# Case Study: A Nanobody Against a PaaI Family Thioesterase

The target is a PaaI family thioesterase from an uncultured *Oscillibacter* species.

Target sequence, numbered sequentially: MILRTQEDFRSYEERNGFLSNNHIHIDSVLPERSAVSVRIVPESRNAAGFVHGGLLMLLADVAASQTAMADGRQYVTQNTFVSFLSSVREGTLTAEGETVRRGKKTVLIRVRVCGETQKLLADASVTMMCTG

Starting nanobody, also numbered sequentially: QVQLQESGGGLVQAGGSLRLSCTVSGRIFSSFAVGWFRQAAGKGREFVAAMMWDDGKTYHTDSVKGRFTISKDSAKNTMYLQMNSLKPEDTAVYYCAHVSKRALIDGEWNRANWGQGTQVTVSS

Computed backbone of the complex, before any changes:
């Protein structure tokens, strides 16, 4: 299903407990670009009090998935590579996925994760594999 | 980091018009907007209007609907707020801000990237 409205996004989030339990929201889905965000809560932080790297990886995977699925096909993550460049302790973070190459079987998406003023926190390369 | 510079404020009589400008430097990600906010004396900052940087969709508060128009000149990387039919209650410091779409949806823009502000005074 192609997500087009805030109501579509909210419904998808509610059906997907891994997103809603981690306070992840879909902000936009365009043909070759999507954006998702996460609200940082105490449970989001690692032992040092910074946002857990795994949460940033999840946010990047969601951004990549939404970017790939914008063509109406189904996908699974084939691989991901994430560079963690900086971190924060709080706030709402945004991941923007952008198609690098859309092929018949795979889509390569670059994801940038940033803070509220666009400070770059992580940069990811995600390959999504089409399953139908 | 995105930098914002407002201009165009001043004193105008009720019923008059002003055009505010916000010059933007730096890259704006498509999931962000540039918008106008205002703060009257003794009040908090309130949302006025914004434009999404990716698709150009605009949003505005009801109190300025039909009187204020937000627009962009992409060649000059400049956002405008055309303010018509100004009223004394429009008197405020007007701020240009760079803000995520999520922050606009949630109404939580304190951590946005703010300009310096420009005073608009509407006399009766």

Nothing described here was made or tested in a laboratory; the structures and the effects on binding are all computed predictions.

## 1. S30R + S31A + R102K

The first trial joined two mutations in the first binding loop, CDR1, to one in the third, CDR3. In the starting design, the binder's S30 hydrogen-bonded to R33 and E96 of the target, and S31 lay near A35, T94 and E96 with little real contact. R102 formed a salt bridge with D27 and packed against H25, S37 and T92.

The S30R + S31A + R102K variant looked, by prediction, like a much worse binder than the starting design, which remained the incumbent. The model could not place the three new side chains reliably, so their contacts are unknown. One possible factor is the bulk and charge of R30, set down where a small serine had faced the target's own R33.

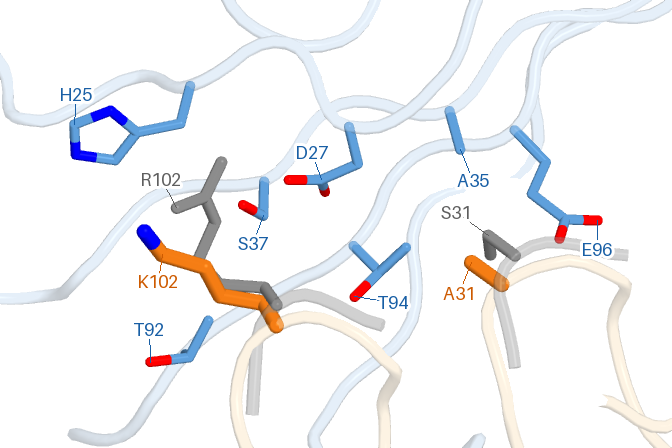
Close-up of R102K and S31A, with the old side chains in gray, the new ones in orange and target residues, including D27, T92 and E96, in blue. The close-ups each come from a single predicted structure, whose polar contacts are dashed; some don't hold up in repeat predictions, and the text doesn't count them.

## 2. F29T + D54Y

This trial paired a CDR1 mutation with one in the second loop, CDR2. The binder's F29 packed against C114 and Q118 of the target, and its backbone hydrogen-bonded to Q118. D54 packed against L30.

The F29T + D54Y substitution was predicted to reduce affinity for the target, and the incumbent stood. T29 kept the backbone bond to Q118 and added side-chain hydrogen bonds to E96 and Q118, but no longer packed on C114. Y54 moved to R33, and the unmutated S31 gained hydrogen bonds to E96. With so many contacts gained, the model offers no clear reason for the decline.

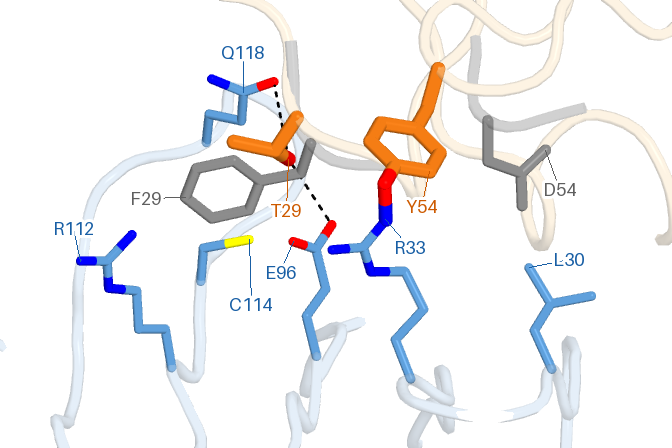
Close-up of F29T and D54Y near target residues L30, R33, E96, C114 and Q118.

## 3. S30T + K101F + E108R

One CDR1 mutation was combined with two in CDR3. S30 hydrogen-bonded to R33 and E96, K101 reached the backbone of D27, and E108 had no steady contact with the target.

S30T + K101F + E108R, compared with the incumbent, was predicted to enhance affinity for the target. All three mutations were carried forward in a new incumbent. T30 kept its side-chain bond to R33 and its backbone bond to E96, F101 packed on Q6 and D27, and R108 packed on R39 despite their like charges. The broad aromatic surface of F101 may have helped, but the trial cannot divide the credit among the three.

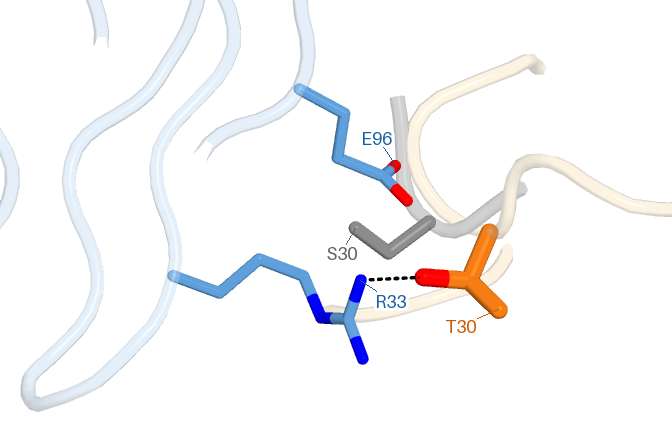
Close-up of S30T beside target residues R33 and E96.

## 4. F29E + T30L + D55N

Two neighbors in CDR1 and one CDR2 residue changed together. In the incumbent, F29 packed across E96, R112, V113, C114 and Q118. T30 hydrogen-bonded to R33 through its side chain and to E96 through its backbone, while D55 packed on L30.

F29E + T30L + D55N within the binding region was predicted to disfavor binding to the target, so none of the three was kept. E29 formed a salt bridge with R112 but also sat close to the like-charged E96. L30 packed on R33, S34, A35 and E96 without T30's hydrogen bonds, and N55 had no steady contact. Repulsion between E29 and E96 is a plausible contributor.

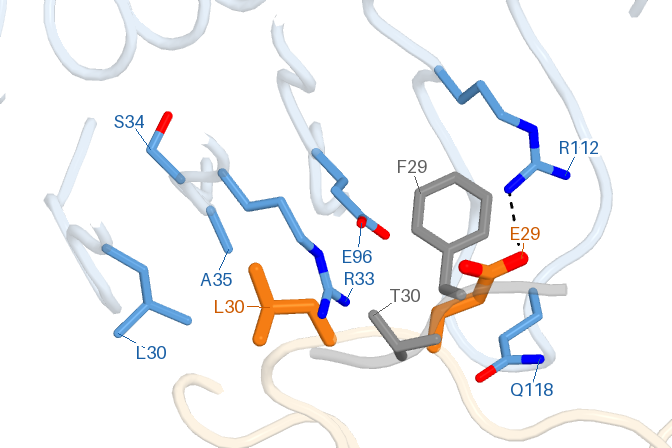
Close-up of F29E and T30L among target residues R33, A35, E96, R112 and Q118.

## 5. D55T + A112I

This pair joined CDR2 to the far part of CDR3. D55 packed on the target's L30, while A112 made only slight contact with E116 and T117.

The D55T + A112I variant's predicted affinity probably sank far below that of the incumbent, which was retained. T55 scarcely met L30, and I112 had no steady contact at all. T30, though unmutated, gained packing on R33 and a hydrogen bond to E96. The contacts lost were too modest to explain so large a predicted drop, and the trial does not show which mutation was responsible.

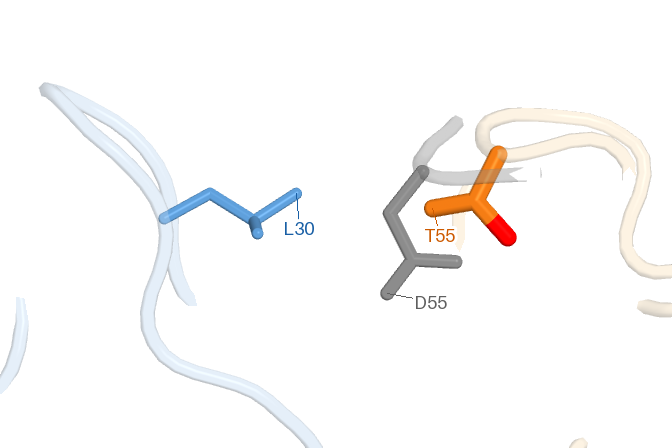
Close-up of D55T near target residue L30.

## 6. R108G + R111Y

Both mutations lay in CDR3. R108, introduced in trial 3, packed on the target's R39 despite the shared positive charge. R111 formed a salt bridge with E90 and packed on E116.

The binder was changed by R108G + R111Y, and what followed for binding, by prediction, was severe impairment. The incumbent kept both arginines. G108 had no steady contact, while Y111 still packed on E90 and E116. Tyrosine is uncharged, so the lost salt bridge with E90 is a likely part of the cost, although the loss of R108 cannot be excluded.

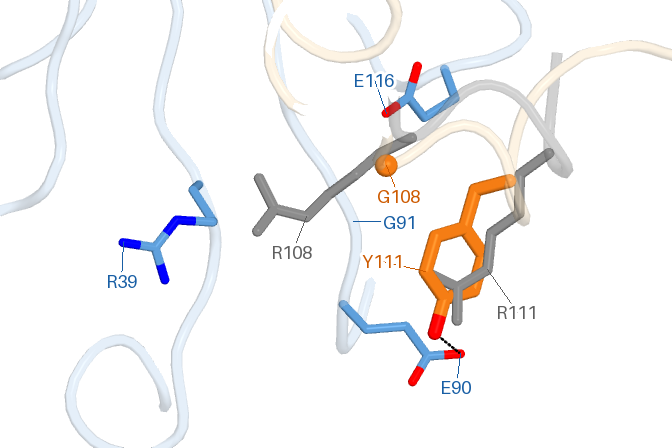
Close-up of R111Y and R108G near target residues R39, E90 and E116.

## 7. F32Y + V34N + R111V

Here two CDR1 mutations accompanied one in CDR3. F32 packed on T94, C114 and Q118 of the target. V34 had no steady contact with it, and R111 held its salt bridge with E90.

The F32Y + V34N + R111V variant looked, by prediction, like a much worse binder than the incumbent, which was left unchanged. None of the new side chains had a dependable modelled position. Valine cannot replace arginine's positive charge opposite E90, which may account for some of the loss; the shares of Y32 and N34 remain unresolved.

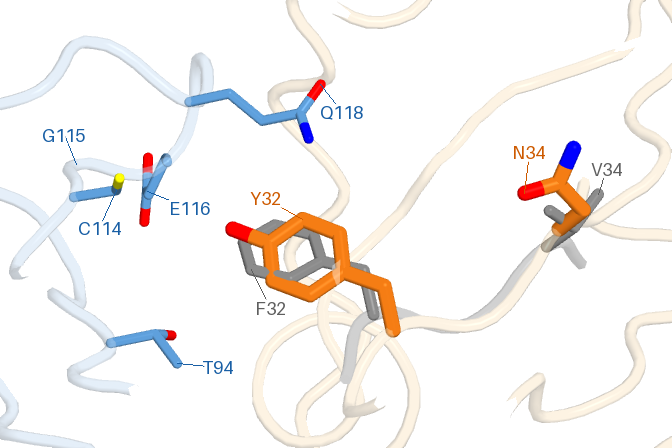
Close-up of F32Y and V34N near target residues T94, C114, E116 and Q118.

## 8. S31V + D54Y + H98L

This trial changed one residue in each binding loop. S31 hydrogen-bonded to E96 through both backbone and side chain. D54 packed on L30 but lay close to the like-charged E96, and H98 packed on Q118.

The S31V + D54Y + H98L substitution was predicted to reduce affinity for the target, and the incumbent was kept. V31 packed on A35 in place of its bonds to E96, Y54 packed on R33, and L98 stayed against Q118. T30 gained a hydrogen bond to E96. The contacts do not single out a cause among the three mutations.

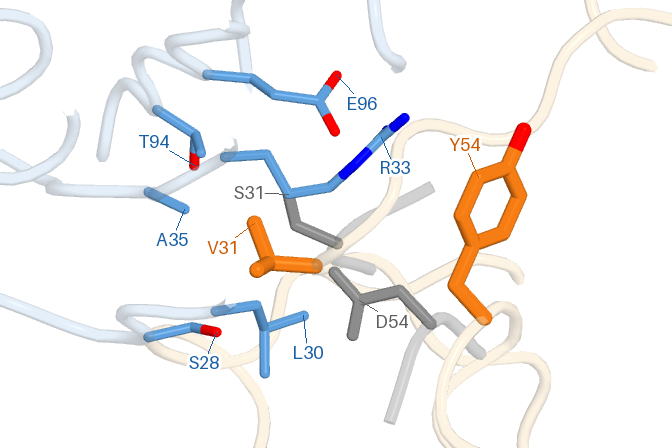
Close-up of S31V and D54Y near target residues L30, R33, A35 and E96.

## 9. R111H

A single mutation tested CDR3 position 111, where arginine formed a salt bridge with E90 and packed on E116.

R111H, compared with the incumbent, was predicted to reduce affinity for the target, so R111 stayed. H111 hydrogen-bonded to E90 and packed on both E90 and E116, so contact with the two acids persisted. Histidine is smaller than arginine and usually carries little positive charge, which probably makes it a weaker partner for this acidic patch.

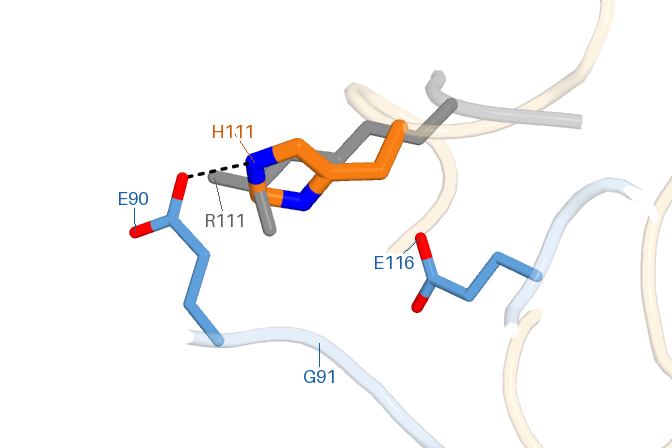
Close-up of R111H beside target residues E90 and E116.

## 10. F101Y

This mutation revisited the CDR3 phenylalanine acquired in trial 3, which packed on Q6 and D27 of the target.

F101Y within the binding region was predicted to disfavor binding to the target, and F101 was retained. Y101 gained a hydrogen bond to Q6 and still packed on D27. The two side chains differ only by tyrosine's hydroxyl group, so the cost of burying that polar group may have outweighed the new bond.

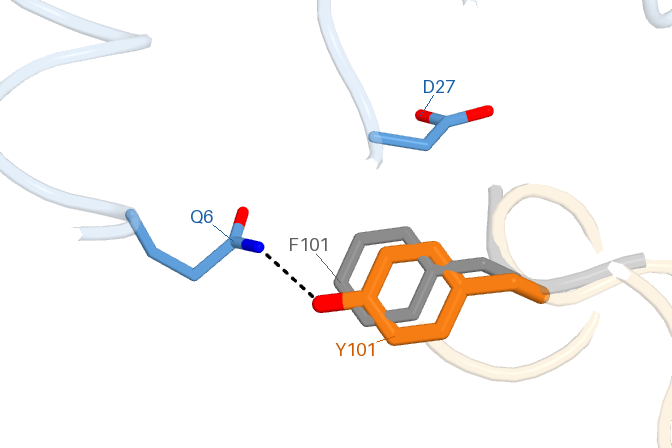
Close-up of F101Y beside target residues Q6 and D27.

## 11. S31G

Position 31 in CDR1 was now changed alone. S31 hydrogen-bonded to the target's E96 through both its side chain and its backbone.

The S31G variant's predicted affinity probably rose above the incumbent's, and G31 was carried forward in a new incumbent. G31 itself barely met A35, and both of S31's bonds were gone. Nearby, however, R27 of the binder gained a salt bridge with E96 and a backbone hydrogen bond to Q118. That opposite-charge pairing may have more than repaid the loss.

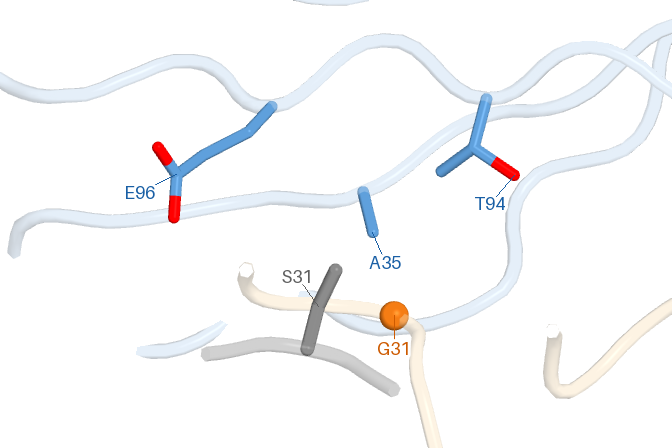
Close-up of S31G near target residues A35, T94 and E96.

## 12. I105L

The next mutation fell in CDR3, at a residue with no steady contact with the target.

The binder was changed by I105L, and what followed for binding, by prediction, was no net effect. The incumbent kept I105. L105 also stayed clear of the target. Isoleucine and leucine are equal in size and similarly hydrophobic, so a neutral result away from the interface is unsurprising.

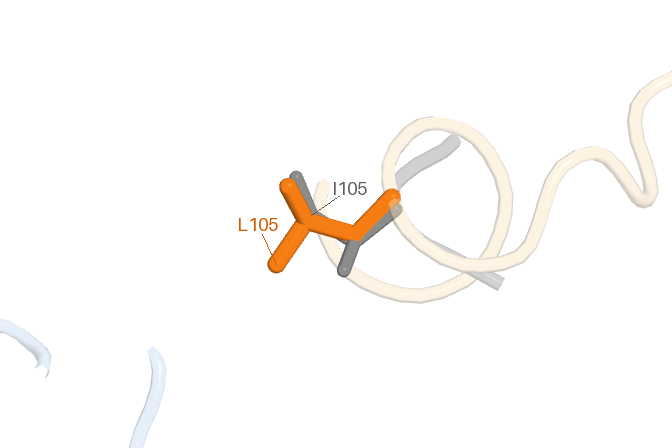
Close-up of I105L, with no target residue close enough to be drawn.

## 13. F29T + D54Y

The pair from trial 2 returned in a binder that now carried T30, G31, F101 and R108. F29 packed on E96, R112, C114 and Q118, and D54 on L30.

This time the F29T + D54Y variant looked, by prediction, like a better binder than the incumbent. Both mutations were carried forward. T29 packed on E96 and hydrogen-bonded to Q118, while Y54 packed on R33. R27 added a salt bridge with E98, absent from the earlier attempt, which may be part of the difference. The pair's value evidently depended on its surroundings, and neither mutation can be credited alone.

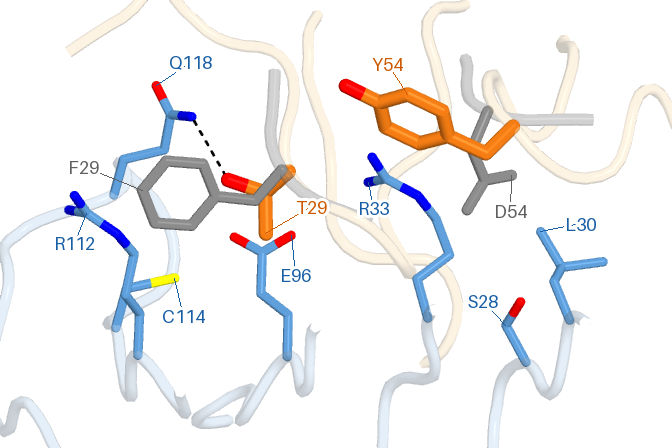
Close-up of F29T and D54Y near target residues L30, R33, E96, C114 and Q118.

## 14. F32Y + Y54D

One mutation altered CDR1, and the other restored the original aspartate in CDR2. F32 packed on T94, C114 and E116 of the target, and Y54 on R33.

The F32Y + Y54D substitution was predicted to reduce affinity for the target greatly, and the incumbent kept F32 and Y54. Y32 made only slight contact with T94 and Q118. D54 hydrogen-bonded to S28 and packed on L30, but R27 lost its salt bridge with E98. The loss of aromatic packing at position 32 is one likely factor, though the two mutations were not separated.

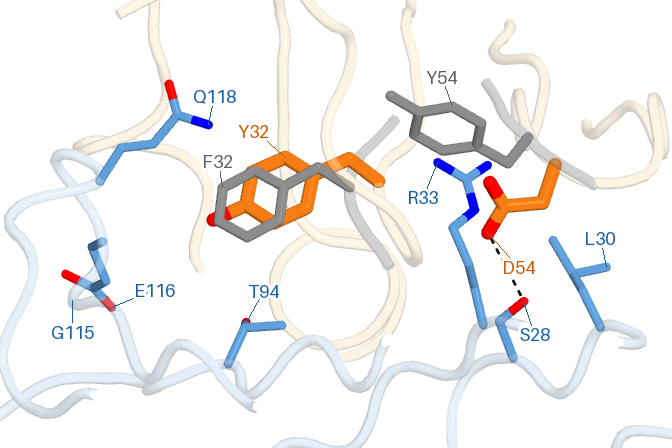
Close-up of F32Y and Y54D near target residues S28, L30, R33, T94 and Q118.

## 15. F101H + R102Q

Two adjacent CDR3 residues changed together. F101 packed on Q6 and D27. R102 formed a salt bridge with D27 and packed on H25, S37 and T92.

F101H + R102Q, compared with the incumbent, was predicted to reduce affinity for the target, and neither was kept. H101 and Q102 both hydrogen-bonded to D27, but Q102 packed only on H25. Glutamine has no charge with which to restore the salt bridge, a probable weakness of the pair.

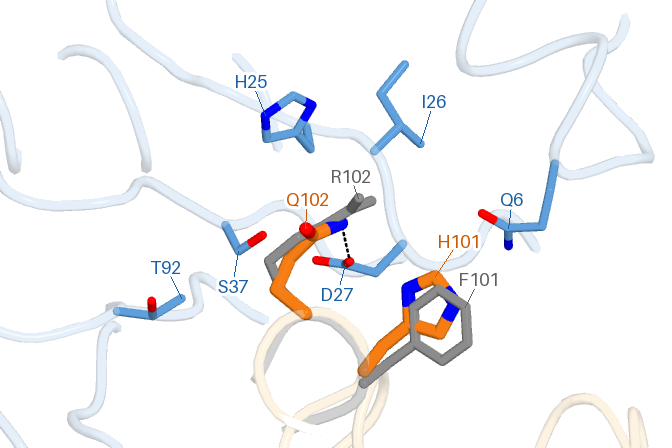
Close-up of R102Q and F101H near target residues Q6, H25, D27, S37 and T92.

## 16. I28H + R102Q + A112L

The last trial changed one CDR1 residue and two in CDR3. I28 barely met Q118, and A112 made slight contact with E116 and T117. R102 again held D27 in a salt bridge.

I28H + R102Q + A112L within the binding region was predicted to disfavor binding strongly, and the incumbent remained. The model gave no reliable position for any of the new side chains. Losing R102's charge opposite D27 may again have contributed, but the larger residues at 28 and 112 could matter too.

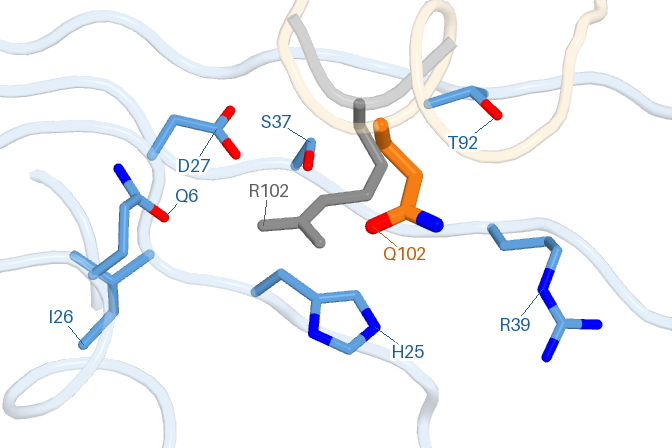
Close-up of R102Q near target residues H25, D27, S37 and T92.

## The Final Design

The overall best was the binder from trial 13, with F29T, S30T, S31G, D54Y, K101F and E108R. It was predicted to bind far better than the starting design.

Final nanobody sequence: QVQLQESGGGLVQAGGSLRLSCTVSGRITTGFAVGWFRQAAGKGREFVAAMMWYDGKTYHTDSVKGRFTISKDSAKNTMYLQMNSLKPEDTAVYYCAHVSFRALIDGRWNRANWGQGTQVTVSS

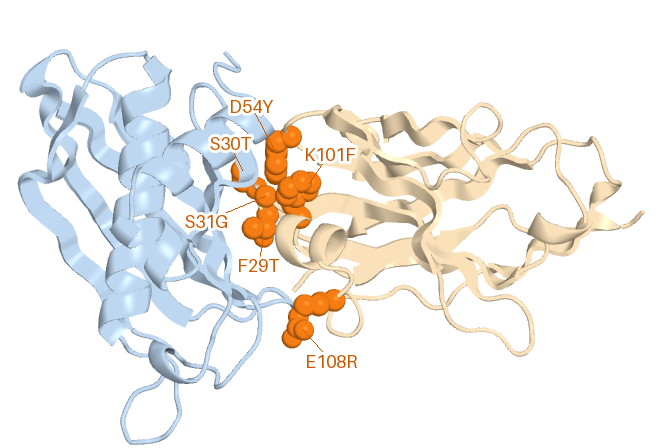
The whole final complex, with the target in pale blue, the binder in pale orange and the side chains that differ from the start as orange spheres.

## What This Target Wants from a Binder

The predictions favor positive charge opposite the target's acidic residues. R102 faces D27, and every trial that replaced it fared worse, though always with other mutations present. R111 faced E90 when tested; histidine alone was predicted to weaken binding, and tyrosine and valine appeared in variants that fell much further. R27, never mutated, pairs with E96 and E98 in the final model.

Position 101 favors phenylalanine against Q6 and D27: tyrosine alone was predicted to be worse, and histidine also lost ground in a pair. F32 seems worth keeping for its aromatic packing, since both variants with tyrosine there declined sharply, again in company.

In CDR1, glycine at 31 has the clearest support, having been tested alone. Threonine at 30 came in with a favorable group, whereas arginine and leucine appeared only in unfavorable ones. T29 and Y54 are predicted to help together in the final background, but the same pair was unfavorable in the starting one. Such residues are best judged in context.

The predictions advise against giving up the arginines at 102 and 111, placing an acid at 29 near E96, or adding polar groups to F101. Changes at D55 and bulkier residues at A112 appeared only in losing combinations, so caution there is reasonable but unproven.